# Fitting a nanobody to a thioredoxin-like protein

Aromatic rings and charged side chains make different demands: rings favor close nonpolar company, while charges need water or a polar partner. This site on a thioredoxin-like protein from Nitrososphaeria presents both, and a nanobody has to accommodate them together.

Target: MKDLNQGELASATSGKNSLILFYADWCYYCKSFIPIFENSIKNLNDNTVLIGSVKLNEDENPLWDKYGINAVPTLIAFSKNKIQHRRDAKKGVGLTRRDIEAILSNIGAKS

Starting nanobody: QVQLQESGGGLVQAGGSLRLSCAASGSTSGIENMGWYRQAPGKEREFVATINRDGGTIYADSVKGRFTISRDNAKNTVYLQMNSLKPEDTAVYYCAVALNEIGLRGGGRPYWGQGTQVTVSS

In silico complex, binder last:
Amino acid sequence: MKDLNQGELASATSGKNSLILFYADWCYYCKSFIPIFENSIKNLNDNTVLIGSVKLNEDENPLWDKYGINAVPTLIAFSKNKIQHRRDAKKGVGLTRRDIEAILSNIGAKS
Amino acid sequence: QVQLQESGGGLVQAGGSLRLSCAASGSTSGIENMGWYRQAPGKEREFVATINRDGGTIYADSVKGRFTISRDNAKNTVYLQMNSLKPEDTAVYYCAVALNEIGLRGGGRPYWGQGTQVTVSS
């Protein structure tokens, strides 16, 4: 999984299917979740979903507002510049494997 | 308002050990997460280790097996035991504490210390 720059993110979100992890490197639940997410996607048998990550270390990053992100880690599935599904971190929990399973199921990626 | 004071940095020969400490003061009752980051000259600040209130730890791959993070909740102090030090570990080490384990915009960023220099000579 690689961090996307602004142009790469624009290409990914405009495509048919993308799954983007938004995170901050100072965020504890982000640090605990990333290995779980990476392990889950490496076993994925679906080459039609572009998977990447975006670092939101700074409050001034406009992507917080652009995608209505108030907490990280956040998973967002995009298709053709539209948010299709999302999983937002919950206080005390963050994101879990169940959140990965749910969003992958919703976009049909396990087939 | 949280204030952080690092200590324990210095000059050490390769293979040596140092123990960093960081004491938090001020409005400390809400601290959930404490950790260490470092920045070498000409490089971006990078994650070293973090520990949550319950003692769960996460380490960067580059320090696993050599560094141990611990905390004393009664003293609001986090420690970094650094063993088997290498010249590549030379950096300013920053303490960081956070009131949340999730990253919240505007309220989730950690408080940062001023940094303490660690220099590892060959």

All structures and binding changes here are computed, not observed in experiments. Numbering runs sequentially along each chain, without an antibody scheme. Each round makes substitutions in the running best, initially the starting nanobody.

## 1. What does I58Y do in CDR2?

The binder's I58 rests against Y28, K31 and S32 on a target helix.

Prediction: Binding is weaker, and the model cannot place the variant reliably. Tyrosine may be too long for this spot.

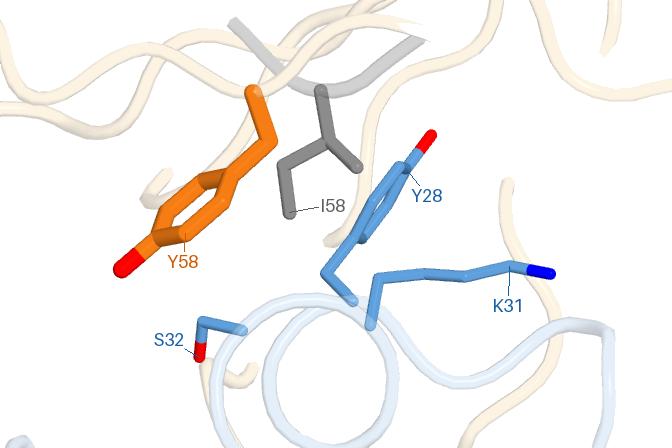
I58Y beside target Y28, K31 and S32, with the old side chain gray, the new one orange and target residues blue. Each close-up shows one of several predicted models, with close polar atoms joined by dashes; a bond that most other predictions lack is treated as absent in the text.

## 2. How does G103M/G108W fare in CDR3?

G103 makes a backbone hydrogen bond with target V72, while G108 grazes target W26.

Prediction: The pair comes out behind, with an uncertain pose. Replacing two glycines may restrict the loop, but their effects cannot be separated.

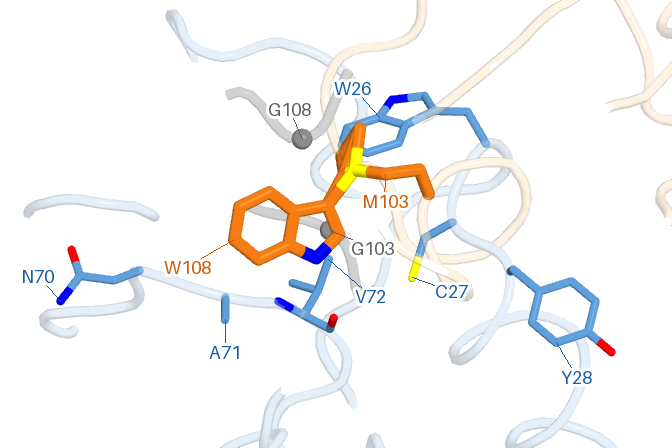
G103M/G108W laid onto the earlier pose, near target W26 and V72.

## 3. What about N33S/I58Y?

N33, in CDR1, touches target Y28, as does I58.

Prediction: This variant underperforms in silico and has no dependable pose. I58Y already does that alone, so we learn little about serine.

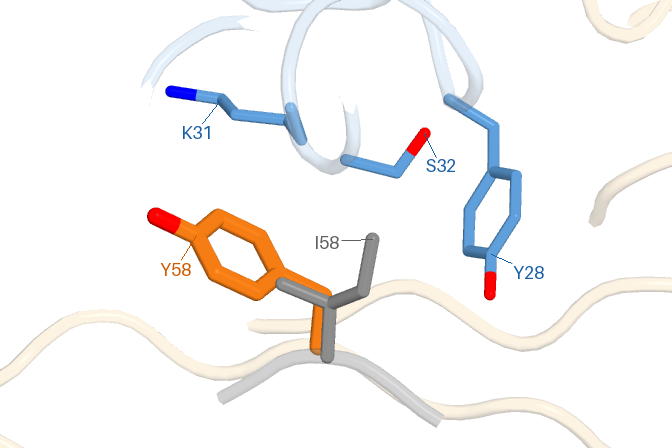
I58Y beside target Y28, K31 and S32.

## 4. What follows from N52A?

N52, in CDR2, packs against target Y28 and hydrogen-bonds to it.

Prediction: The effect is negative, and the pose is unclear. Alanine cannot form that side-chain bond and offers less surface, either of which could matter.

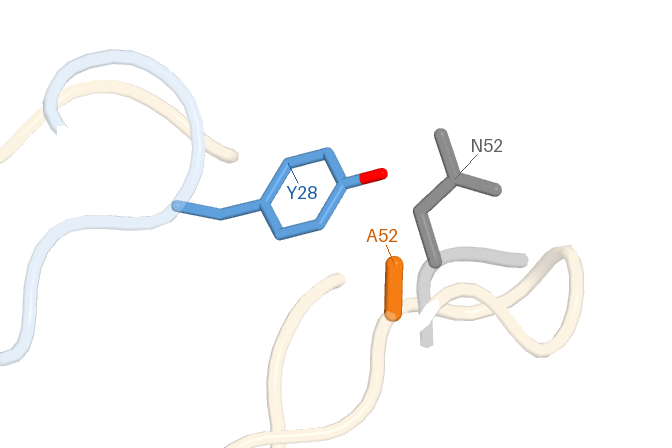
N52A beside target Y28.

## 5. How does T50M/P110Y compare?

T50 in CDR2 contacts target Y28, and P110 in CDR3 lies against target W26.

Prediction: Binding is weaker, with no trustworthy pose. Methionine removes a branched side chain and tyrosine removes proline's backbone constraint, so either could be responsible.

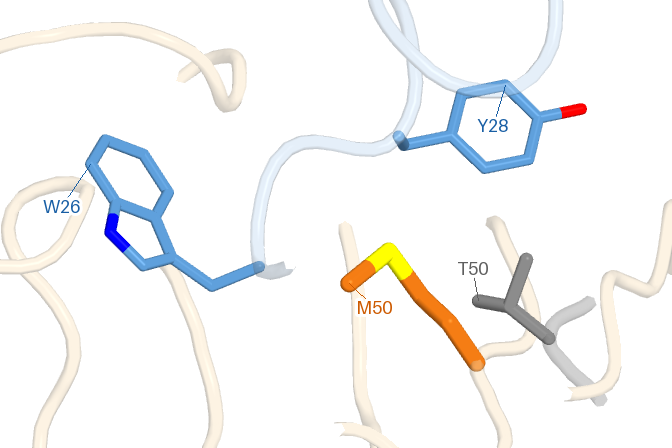
T50M near target W26 and Y28.

## 6. What does I58P/I102T change?

I58 sits on the target helix, while I102 in CDR3 touches target Y29, A89 and K91.

Prediction: The pair falls behind and cannot be positioned with confidence. Proline may distort the backbone, or threonine may supply too little nonpolar surface.

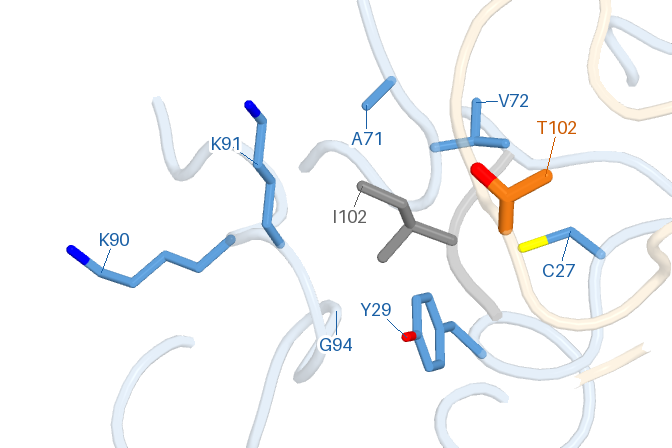
I102T near target Y29, A71 and K91.

## 7. What happens with T50W?

The small, polar T50 packs against target Y28.

Prediction: Binding is much stronger, and T50W joins the running best. W50 still contacts Y28, while binder E101 loses its backbone hydrogen bond to that residue. The broad indole probably covers the tyrosine better than threonine can.

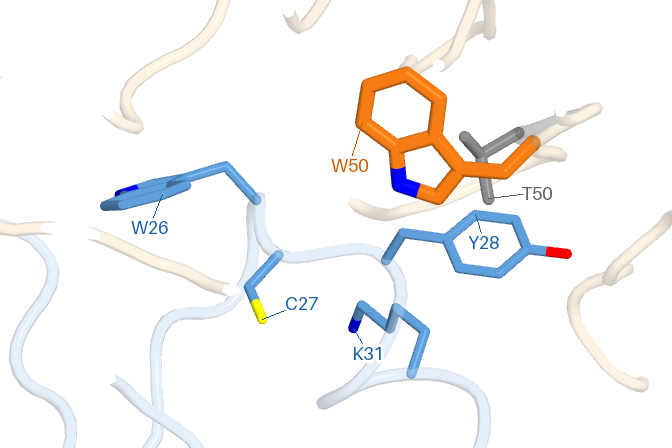
T50W near target W26, Y28 and K31.

## 8. Where does I58Y/R105Y lead?

I58 contacts the target helix. R105, in CDR3, forms a salt bridge with target D65, hydrogen-bonds to the D59 backbone and packs against D59 and W64.

Prediction: The variant underperforms and adopts a different pose. Y105 now meets target Y28, and Y58 has no consistent contact. Losing the salt bridge plausibly hurts, though I58Y is unfavorable alone.

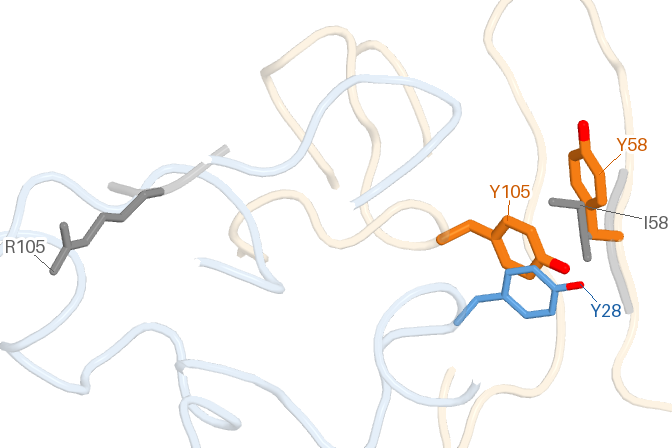
R105Y/I58Y near target Y28, with the old binder laid onto the new pose.

## 9. How does G103A/G106I fare?

Both CDR3 glycines make backbone hydrogen bonds, G103 to target V72 and G106 to target D59.

Prediction: The effect is strongly negative, and the pose is unreliable. Branched isoleucine might disrupt the loop at 106, but neither substitution is isolated.

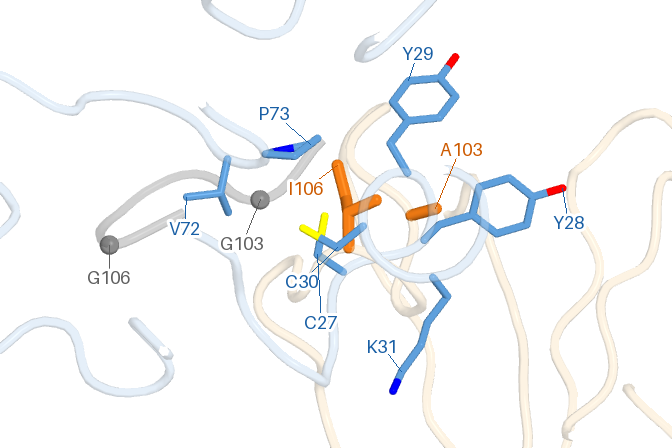
G103A/G106I laid onto the earlier pose, near target Y29, V72 and P73.

## 10. What does G103W do?

G103 holds target V72 through its backbone and has no side chain to pack.

Prediction: Binding is far weaker, and no convincing pose emerges. The loop may struggle to seat a large ring in this background.

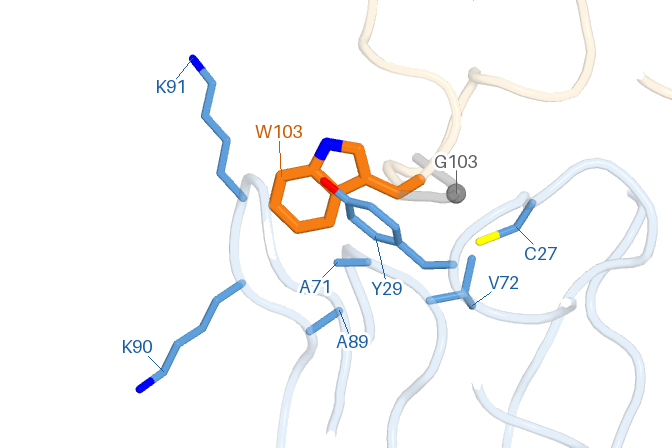
G103W near target Y29, A71, V72 and K91.

## 11. And N33F/G103W?

N33 touches target Y28 from CDR1, while G103 bonds to the V72 backbone.

Prediction: The pair comes out ahead, and both substitutions carry forward. F33 packs on target Y28 and Y29. W103 keeps the V72 bond and lies against target Y29, A71, A89, K90 and K91.

Nearby, binder I102 gains contact with W26 and C27, N100 hydrogen-bonds to Y29, and E101 loses its hold on Y28 and Y29. Only N33F distinguishes this variant from round 10, so phenylalanine may support a loop arrangement that accommodates tryptophan. N33F alone is untested.

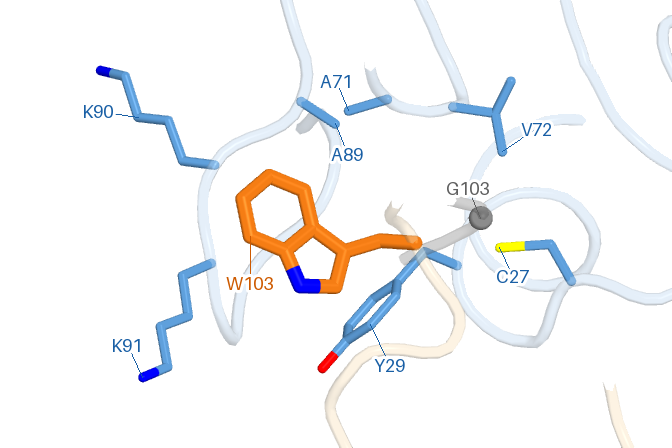
G103W near target Y29, A71, V72 and K91.

## 12. What is the effect of W103E?

W103 spans target Y29, A71 and the A89–K91 loop, with its backbone bonded to V72.

Prediction: This variant falls far behind. E103 only brushes target N70 and A71. Despite the nearby lysines, a negative charge apparently cannot replace the ring's packing.

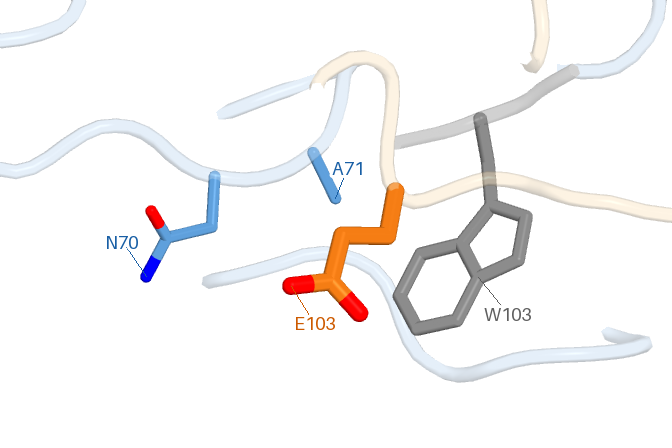
W103E near target N70 and A71, with the old binder laid onto the new pose.

## 13. Does L99S matter?

L99, in CDR3, has no persistent contact with the target.

Prediction: L99S outperforms in silico and enters the running best. Serine makes no steady contact either, but binder G106 regains its hydrogen bond to target D59, while N100 loses its bond to Y29. The benefit may come indirectly, through loop shape.

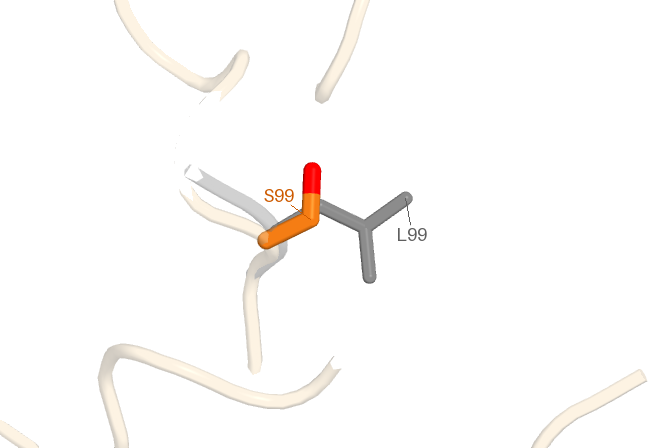
L99S, with no target residue close enough to draw.

## 14. What about E101D?

E101, in CDR3, now lacks any steady target contact.

Prediction: Binding is about the same, so E101 stays. Aspartate keeps the charge and likewise finds no partner.

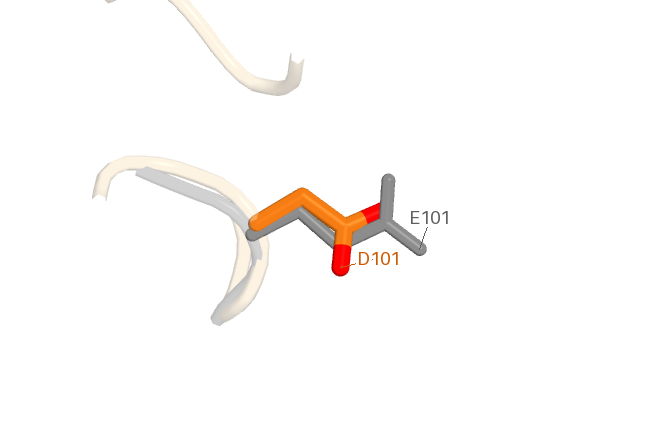
E101D, with no target residue within drawing range.

## 15. How does E32D compare?

The binder's E32, in CDR1, does not consistently touch the target.

Prediction: The designs come out about level, and E32 remains. The shorter acid also stays out of contact, which probably explains why.

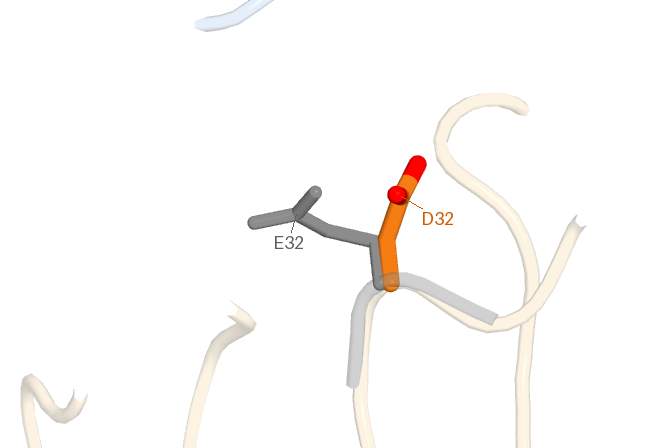
E32D, with no target residue near enough to show.

## 16. What does N100D change?

N100, in CDR3, no longer has a stable target contact.

Prediction: The effect is roughly neutral, and N100 is retained. D100 only skims target K91, apparently too little for the opposite charges to help.

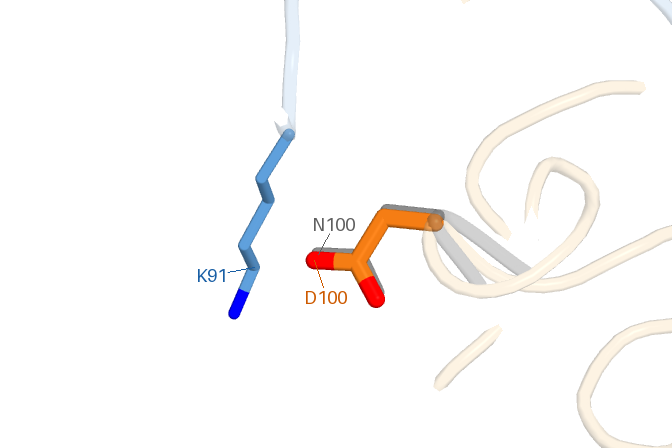
N100D near target K91.

## 17. What happens with I102R?

I102 nestles against target W26, C27, Y28 and Y29.

Prediction: Binding is weaker. R102 makes no lasting contact, suggesting that its charge suits this nonpolar patch poorly. Binder W103 loses Y29 and V72, R105 loses its D59 hydrogen bond, and E44 approaches the like-charged target D25. New contacts from binder E101 to K91 and L104 to N70 do not appear to compensate.

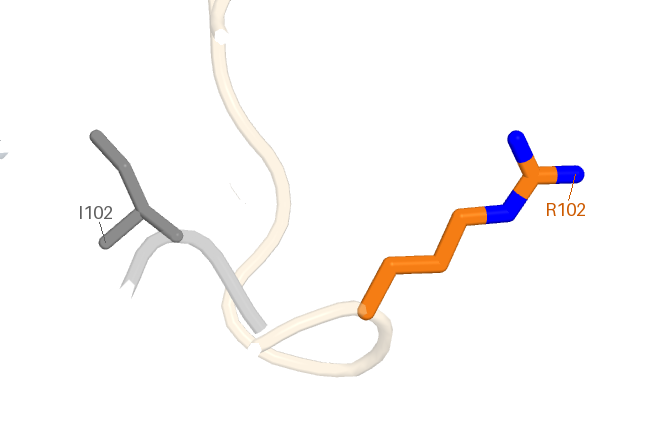
I102R, with the old binder laid onto the new pose and no target residue close enough to draw.

## 18. How does L104I/P110F fare?

In CDR3, L104 lightly touches target W26, N70 and A71, and P110 packs on W26.

Prediction: The pair underperforms by a wide margin, leaving the pose in doubt. Both variants that replace P110 fall behind, hinting that proline shapes the loop, but each carries a second substitution.

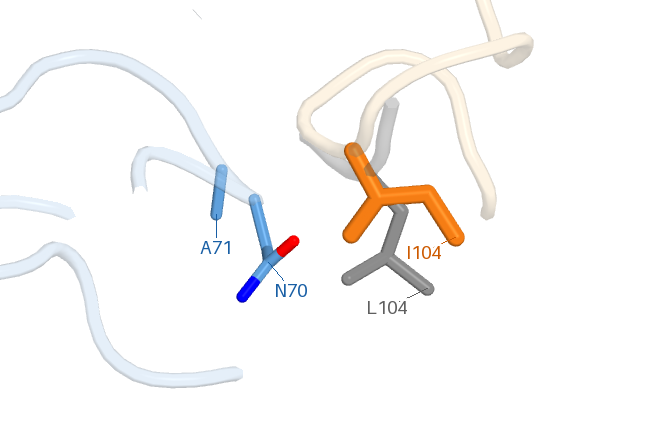
L104I near target N70 and A71.

## 19. What does I102F do?

I102 fits against the target stretch from W26 to Y29.

Prediction: The effect is negative. F102 keeps W26, C27 and Y28 but misses Y29, and binder R105 and G106 lose their hydrogen bonds to target D59. The bulkier ring may displace the rest of CDR3.

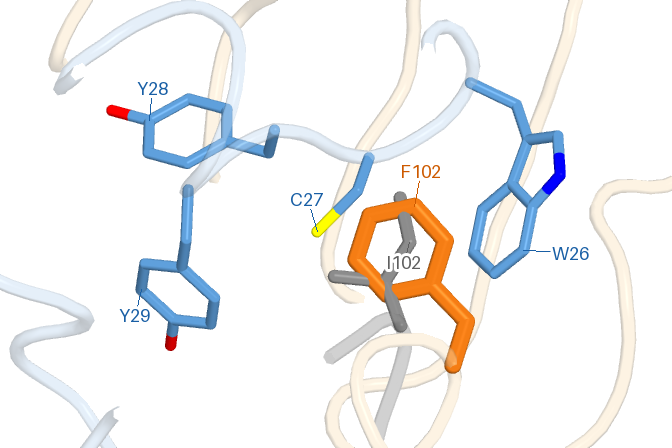
I102F beside target W26, C27, Y28 and Y29.

## The resulting design

The overall best is N33F/T50W/L99S/G103W. Its predicted binding is much stronger than the starting nanobody's, and its interface is modelled with confidence.

Final nanobody: QVQLQESGGGLVQAGGSLRLSCAASGSTSGIEFMGWYRQAPGKEREFVAWINRDGGTIYADSVKGRFTISRDNAKNTVYLQMNSLKPEDTAVYYCAVASNEIWLRGGGRPYWGQGTQVTVSS

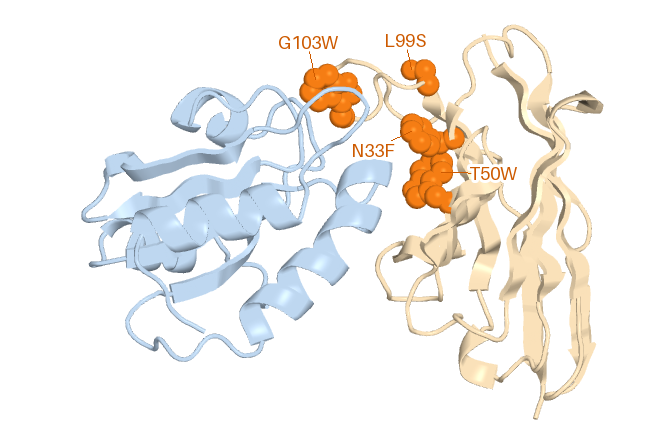
The final complex, with the target pale blue, the binder pale orange and side chains that differ from the start as orange spheres.

## What this target wants

The predictions favor nonpolar packing around target W26, Y28 and Y29. That means tryptophan at binder position 50, phenylalanine at 33 and compact isoleucines at 58 and 102, with N52 also against Y28. Tryptophan at 103 reaches the target's A89–K91 loop and keeps the V72 backbone bond, but is favored only alongside F33. Binder Y37, P110 and W112 further enclose W26.

The target's charges are met by complementary partners in the model: binder R105 pairs with D65, R109 with D59 and E44 with K55, although none is tested in isolation. G106 adds a backbone bond to D59, and serine is preferred to leucine at 99 without a steady contact of its own.

The predictions argue against tyrosine at binder position 58, alanine at 52, arginine or phenylalanine at 102, and glutamate at 103. They suggest caution in replacing R105, G106 or P110, and show little to gain from aspartate at 32, 100 or 101.